# Designing a nanobody against a DUF6566 domain-containing protein

Target, a DUF6566 domain-containing protein from Candidatus Spechtbacteria: MSQQITYRGYKIETKVYQDKDTGKWVPRVAISALDEARNFEETPVTWEEEFDTQEEAENFALDGIEFYIDEKF

Starting nanobody, numbered sequentially along the chain: EVQLVESGGGLVRAGGSLRLSCAASLRPRYLRLLEVGWFRQDPGKEREFVAAIRWRSGTTSYPDSVKGRFTISKDNARNAVYLQMNNLKPEDTAVYYCAVWIPLFSPLEDLDYWGQGTQVTVSS

Predicted structure:
């Protein structure tokens, strides 16, 4: 299951997945610019964290990418 | 913007101990996204990794040069990270920098912040 949100002109889709070796969930998103003129190629972002549930991993990834956007963009 | 303030440096004899502190001006919600650590540097040399702690999990890492002598820890209430340095040697003499970064895999530009550093001098 994935979520798709927009934040400060970026489209963010959650791409969390379950690691088959650990059974844990890994936070990951794909980020792209809403405005194609911004020359922002869709980019994967994966965190070096693992969670017991899909919901936890999704919430972590969304918090993480919003923080990143606020600090870098 | 994240600001880091180091303290606890000073002059100590070989074999002695020091405890460095690093306070972060960051909401606790965001600390759980970060890895925090210490680096050190002598003038004219490359910066050397010393210790790191992943805030959420508490997972720590150290290079062989300090393993068993240095311990990194965190204090959630104070938004602070500590480096306990035991059995200090003259070669541990350096400016010690606190740093924080996002532990991620991505083509995106890295996000990291650095303190101003605190001097540690270990005399024979």
């Amino acid at each position: 299951m994935s979520q798709q949100i927009t934040y400060r002109g970026y489209k963010i889709e959650t791409k969390v997945y379950q690691d088959k070796d650990t059974g844990k969930w890994v936070p990951r998103v794909a980020i792209s610019a809403l405005d194609e003129a911004r020359n922002f190629e869709e980019t994967p972002v994966t965190w070096e964290e693992e969670f017991d549930t899909q919901e936890e991993a999704e919430n972590f990834a969304l918090d993480g990418i919003e923080f990143y956007i606020d600090e870098k963009f | 913007e994240v600001q880091l303030v180091e303290s606890g440096g000073g002059l100590v004899r070989a074999g002695g101990s020091l405890r460095l502190s690093c306070a972060a001006s960051l909401r606790p919600r965001y600390l759980r996204l970060l890895e925090v650590g210490w680096f050190r540097q002598d003038p004219g040399k490359e910066r050397e990794f010393v210790a790191a702690i992943r805030w959420r999990s508490g997972t720590t890492s150290y290079p062989d040069s300090v393993k068993g002598r240095f311990t990194i820890s965190k204090d959630n209430a104070r938004n602070a990270v500590y480096l306990q340095m035991n059995n200090l040697k003259p070669e541990d003499t350096a400016v010690y920098y606190c740093a924080v970064w996002i532990p991620l895999f991505s083509p995106l530009e890295d996000l990291d912040y650095w303190g101003q550093g605190t001097q540690v001098t270990v005399s024979s």

Nothing here is measured; all structures and binding effects are computed predictions.

## The CDR loops and the target's strand edge

Consider round 1, R54T, I102Y and F105L, which greatly worsens predicted binding. In the starting design, binder R54 forms a salt bridge with target E48, I102 packs against target F67 and Y68, and F105 pairs its backbone with target T46. The variant cannot be placed reliably, so lost charge and crowding by tyrosine are only possible explanations.

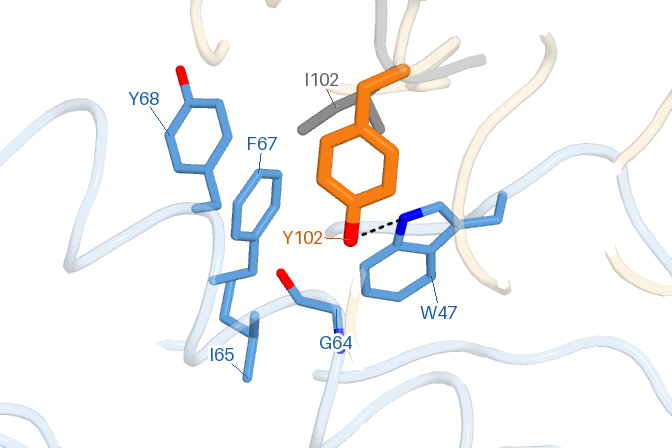
I102Y near target W47, F67 and Y68, with the old side chain gray, the new one orange and the target blue. Only one of the repeated predictions is pictured each time, with dashes for its possible hydrogen bonds; the text counts only contacts that most of the models share.

Looking at round 2, Y30H, F105S and D110G, the predicted verdict is favorable. H30 still rests on target F67, while S105 and G110 keep their backbone hydrogen bonds to target T46 and K72, bonds that need no large side chain. Binder I102 gains contact with target W47, though R29 loses its salt bridge to target D63. No single mutation can be credited, and all three carry forward as the current lead.

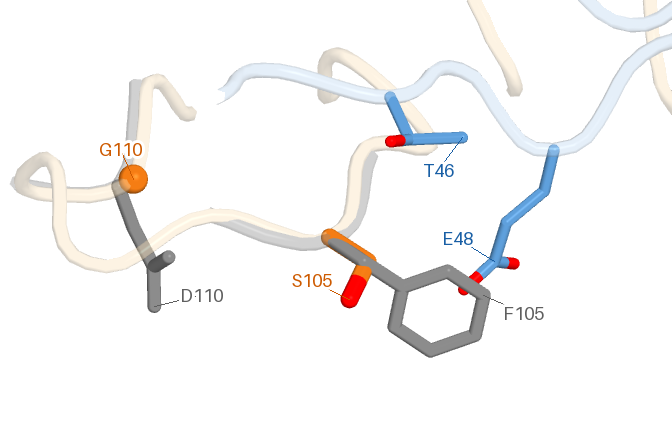
F105S and D110G, shown with target T46 and E48.

## CDR1, CDR3 and the target's helical face

Round 3 puts L34F and Y113K on the binder, and predicted affinity falls relative to the current lead. F34 packs against target F67, which leucine only grazed, but K113 gives up the tyrosine's hydrogen bond to target E71. An opposite charge nearby does not guarantee a salt bridge, and the lysine hardly reaches that glutamate. Neither mutation is kept.

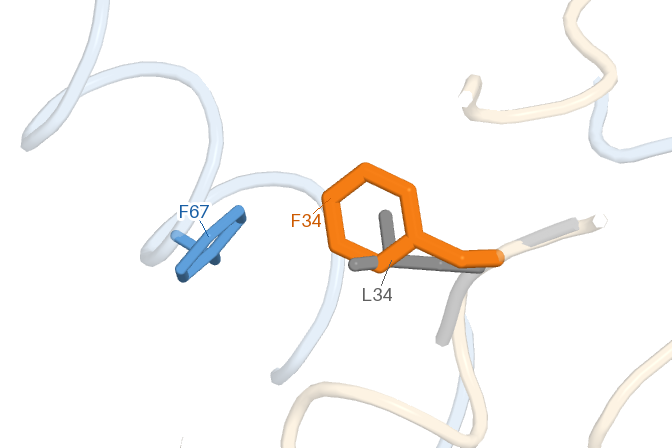
L34F beside target F67.

Round 4's L33F and L34F variant is predicted to bind better. F33 covers target F60, D63, G64 and F67, as leucine did, and F34 adds packing on F67. Glycine leaves a hollow on a helix surface, so a broad ring plausibly fits well over G64 and between the flanking aromatics. This becomes the current lead, and it suggests L34F alone does not explain round 3.

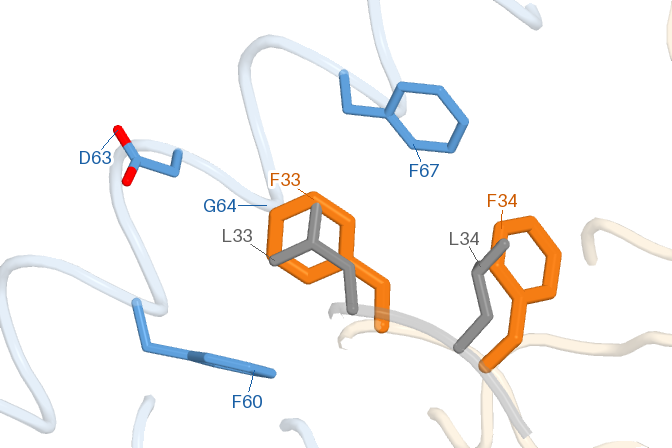
L33F and L34F against target F60, D63, G64 and F67.

In round 5, the L26K, F33D and L108A variant is expected to bind far less strongly than the current lead. No dependable pose emerges. Binder L26 only brushes target F67, so I suspect the other changes: aspartate brings charge to an aromatic patch beside target D63, and alanine shortens the leucine that spans target T43, V45 and Y68.

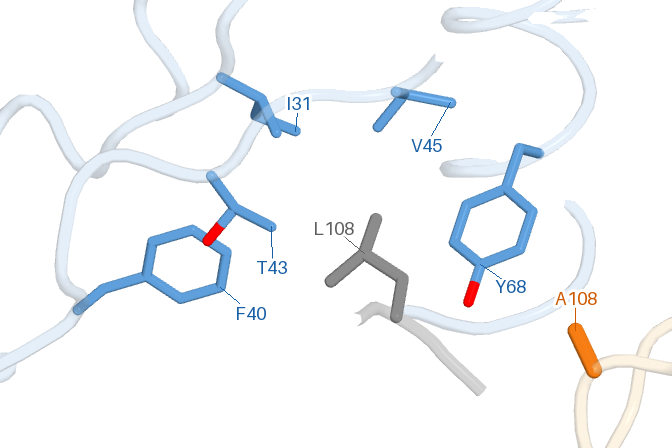
L108A overlaid on the earlier pose, near target T43, V45 and Y68.

The way I see it, round 6, F33V, F34L and R54Y, is a large predicted loss. V33 and L34 touch the same target residues as the phenylalanines, with less surface to offer. Y54 hydrogen-bonds to target E48 but has no positive charge. Binder R56 loses its bonds to target E49 and E50, and binder E35 ends up near target E48, where like charges probably repel.

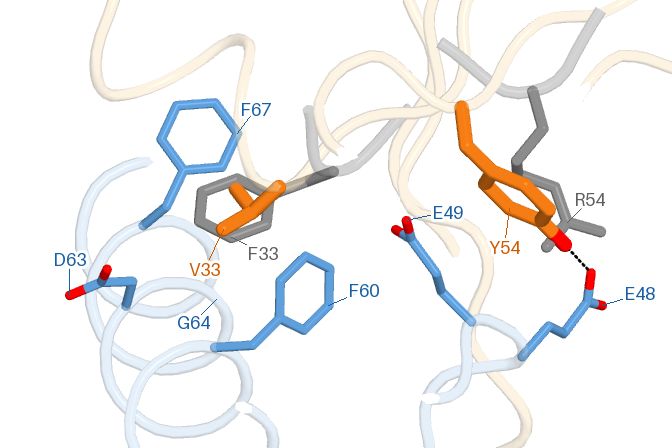
F33V and R54Y with target E48, E49, F60 and F67.

Consider round 7, L26V, G110A and L111Y, which leaves predicted binding about the same. V26 drops a marginal contact, and A110 loses the backbone bond to target K72. Y111 gives up packing on target Y68 and hydrogen-bonds to target E71, while binder Y113 loses its own bond there. It looks like an even trade, and the current lead stays.

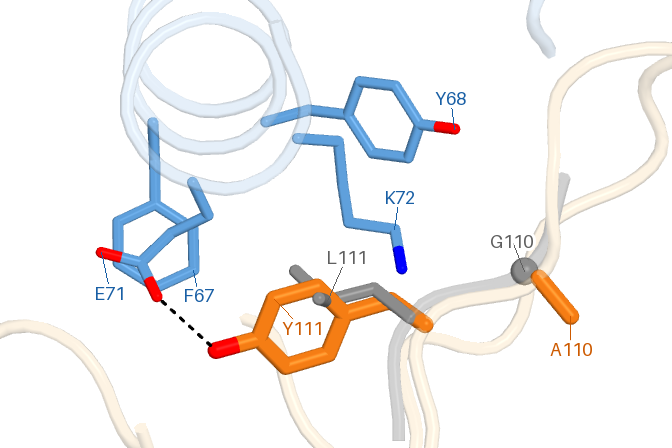
L111Y and G110A near target F67, Y68, E71 and K72.

Looking at round 8, H30W, F33S and L111D, the predicted verdict is strongly unfavorable. The complex is too uncertain to read. Serine removes the ring over target G64, tryptophan adds bulk by target F67, and aspartate replaces a leucine packed against target F67, Y68, E71 and K72. Stripping hydrophobic cover from the helix is a likely cause.

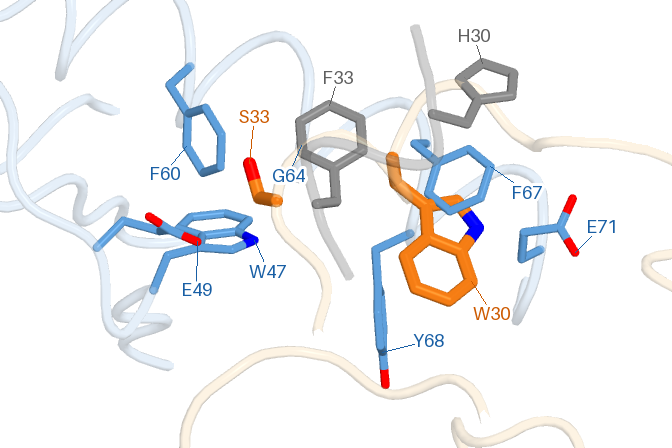
F33S and H30W overlaid on the earlier pose, near target F60, G64, F67 and E71.

## CDR2, the acidic loop and the flanking contacts

Round 9 puts H30F, F34I and R54H on the binder, and modelled affinity decreases. F30 touches target E71 as well as F67, but I34 loses steady contact. H54 hydrogen-bonds to target E49 in place of the arginine's bond to the E48 backbone. Binder R27 and R29 gain salt bridges to target E71 and D70, which apparently cannot offset these losses and binder L104 leaving target V45 and Y68.

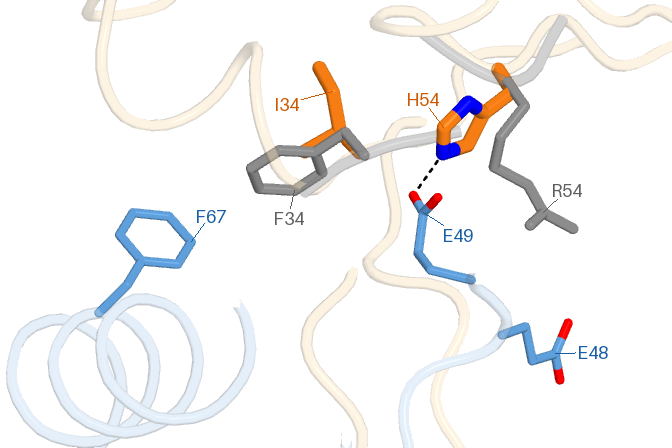
R54H and F34I with target E48, E49 and F67.

Round 10's R54G and E109Y variant is predicted to bind much worse. G54 has no lasting target contact, and binder E35 again sits near target E48. Y109 keeps the backbone bond to target Y68 but loses the salt bridge and packing with target K72. Both mutations remove a charge that complements the target, and their costs cannot be separated.

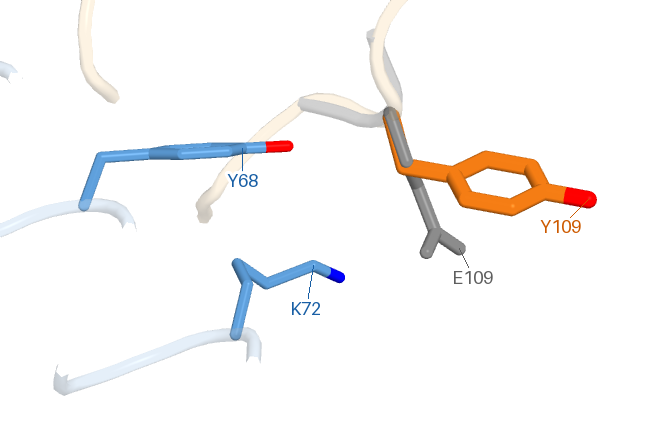
E109Y beside target Y68 and K72.

In round 11, the H30L and F33L variant is expected to bind far less strongly. L30 still touches target F67, and L33 keeps target F60, G64 and F67, losing only D63. That small change hardly explains so large a drop, especially as earlier leads carried L33. Rings may simply fit this surface better.

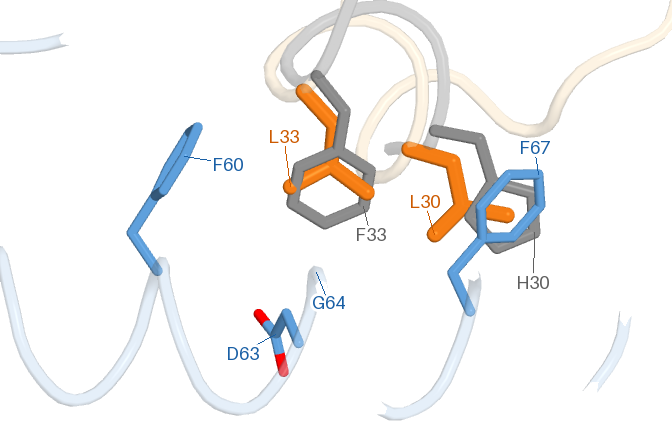
F33L and H30L against target F60, D63, G64 and F67.

The way I see it, round 12, R56P and P103S, is a predicted loss. R56 forms a salt bridge with target E49, hydrogen-bonds to the E50 backbone and packs on F51, whereas proline merely touches E49. S103 loses the backbone bond to target E48, perhaps because proline held CDR3 in shape. Binder E35 approaches target E48 here too.

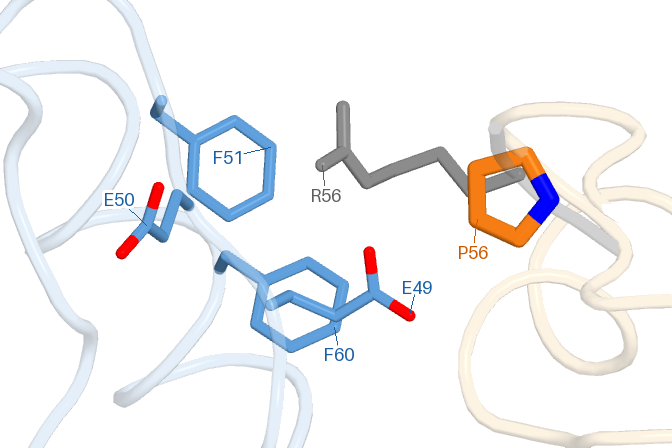
R56P near target E49, E50, F51 and F60.

Consider round 13, L26D and E109S, which worsens predicted binding. D26 loses a faint contact with target F67. S109 still bonds through its backbone to target Y68, but offers target K72 only a hydrogen bond in place of a salt bridge and packing. Together with round 10, this suggests the glutamate's charge and reach matter.

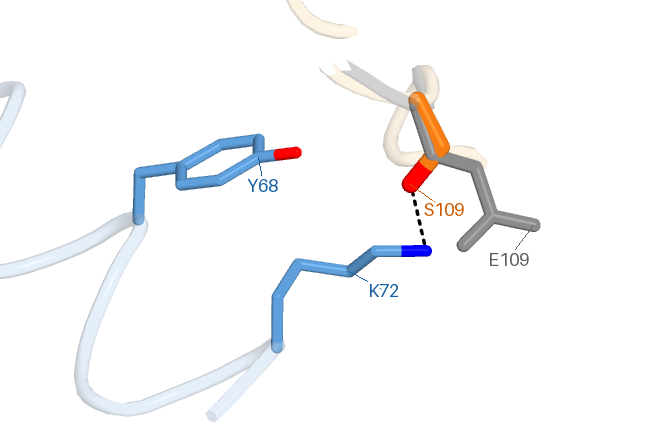
E109S beside target Y68 and K72.

## Backbone pairing and the surrounding side chains

Looking at round 14, H30Y, L104I and S105P, the predicted verdict is unfavorable. Y30 stays on target F67, while I104 loses target W47. Proline has no backbone NH to donate, and P105 loses the pairing with target T46, touching T43 instead. The neighboring bonds from binder P103 to target E48 and S106 to target P44 also vanish, so CDR3 seems to come unzipped from the strand.

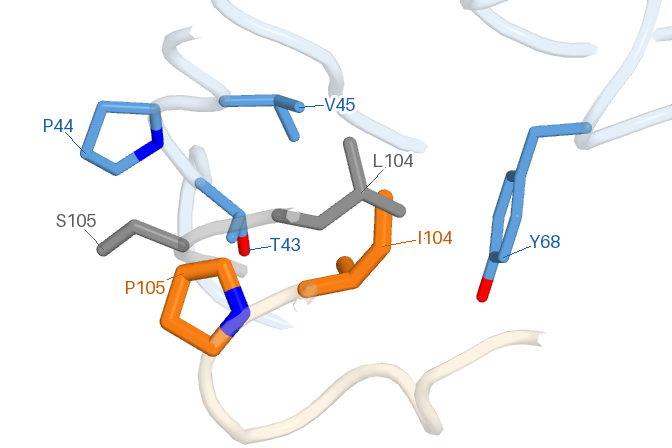
L104I and S105P near target T43, P44, V45 and Y68, with the old binder overlaid on the new pose.

Round 15 puts L26Q and P103E on the binder, and predicted affinity drops sharply. There is no trustworthy pose to inspect. Position 26 is peripheral and changed without net cost in round 7, so I suspect P103E, which frees the backbone and places an acid beside target E48.

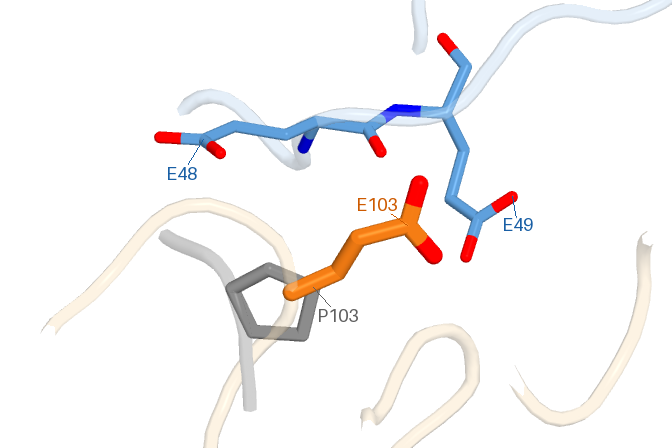
P103E overlaid on the earlier pose, near target E48 and E49.

Round 16's F33Y, S105A and G110A variant is predicted to bind much worse. Y33 touches the same target residues as phenylalanine, and both alanines keep their backbone bonds, so the contacts do not explain the result. Burying the tyrosine hydroxyl may be costly, or the alanines may alter the loop's preferred shape.

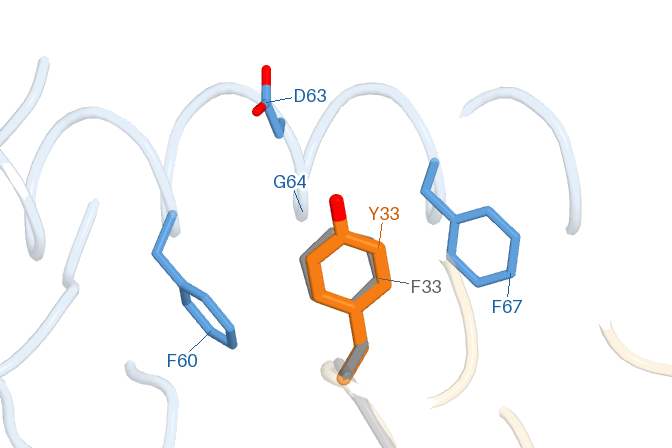
F33Y against target F60, D63, G64 and F67.

In round 17, the E35A, S57T and D112E variant is expected to bind more strongly, and it becomes the current lead. None of the old residues has a steady target contact, and of the new ones only T57 grazes target E49. My guess is that E35A removes a repulsion, since binder E35 neared target E48 in rounds 6, 10 and 12, but that mutation is never tested alone.

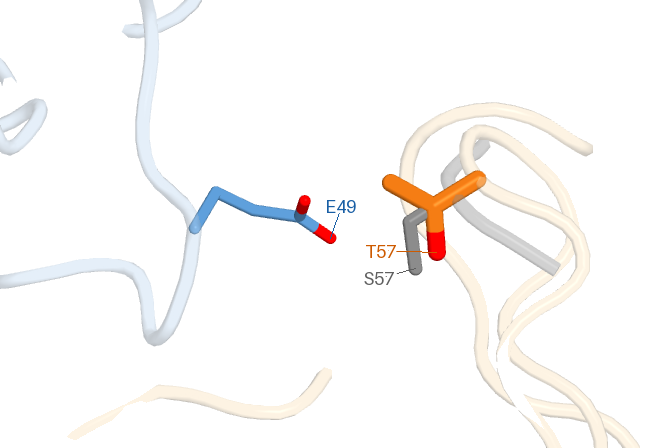
S57T beside target E49.

The way I see it, round 18, F33M and P103D, is a large predicted loss. No convincing complex forms in the model. Methionine replaces the flat ring over target G64 with a flexible chain, and aspartate, like the glutamate in round 15, probably sits badly against target E48.

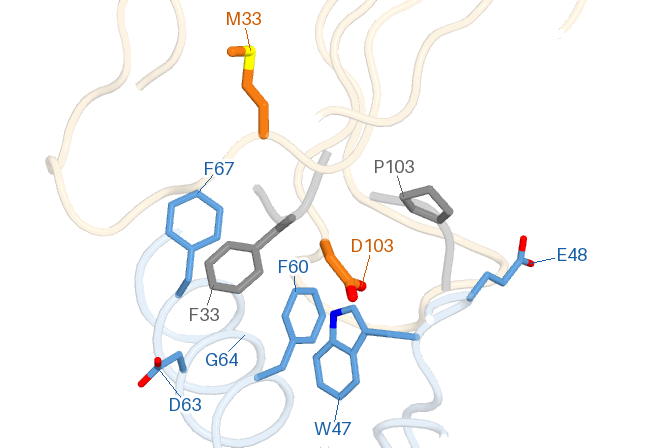
P103D and F33M overlaid on the earlier pose, near target E48, F60, G64 and F67.

Consider round 19, F33I, R56K and E109K, which greatly worsens predicted binding. The pose is again unresolved. Isoleucine removes the ring at 33, K56 keeps its charge but has less hydrogen-bonding capacity for target E49 and E50, and K109 would turn attraction to target K72 into repulsion. Any of these could contribute.

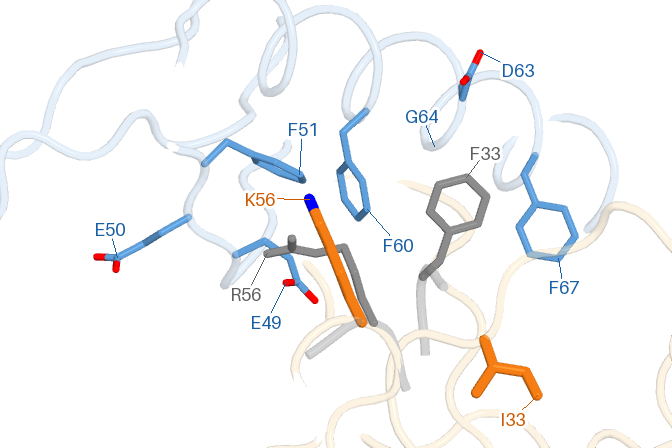
R56K and F33I overlaid on the earlier pose, near target E49, E50, F60 and F67.

## What this target wants from a binder

The best design comes from round 17 and carries Y30H, L33F, L34F, E35A, S57T, F105S, D110G and D112E. Its interface is modelled with confidence, and it is predicted to bind far better than the start.

Final sequence: EVQLVESGGGLVRAGGSLRLSCAASLRPRHLRFFAVGWFRQDPGKEREFVAAIRWRTGTTSYPDSVKGRFTISKDNARNAVYLQMNNLKPEDTAVYYCAVWIPLSSPLEGLEYWGQGTQVTVSS

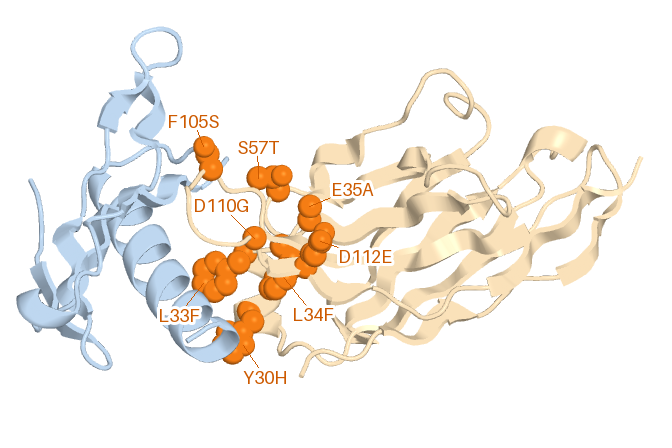
The final complex, with the target pale blue, the binder pale orange and side chains that differ from the start as orange spheres.

On the helix, the predictions favor rings around target F60, G64 and F67: binder F33, supported by F34 and H30. Every variant replacing F33 fares much worse, though always alongside other mutations. Binder I102, L104, L108 and L111 extend the hydrophobic cover across target V45, W47, F67 and Y68.

Along the strand, they favor an intact CDR3 backbone, with binder P103, S105 and S106 hydrogen-bonded to target E48, T46 and P44. At the edges, they favor complementary polar groups: binder R54 and R56 for target E48 and E49, E109 for target K72, and R32 and Y113, which pair with target D63 and E71.

They disfavor acids near target E48, proline at binder position 105, loss of the CDR2 arginines or E109, and small or charged residues in place of the hydrophobic contacts.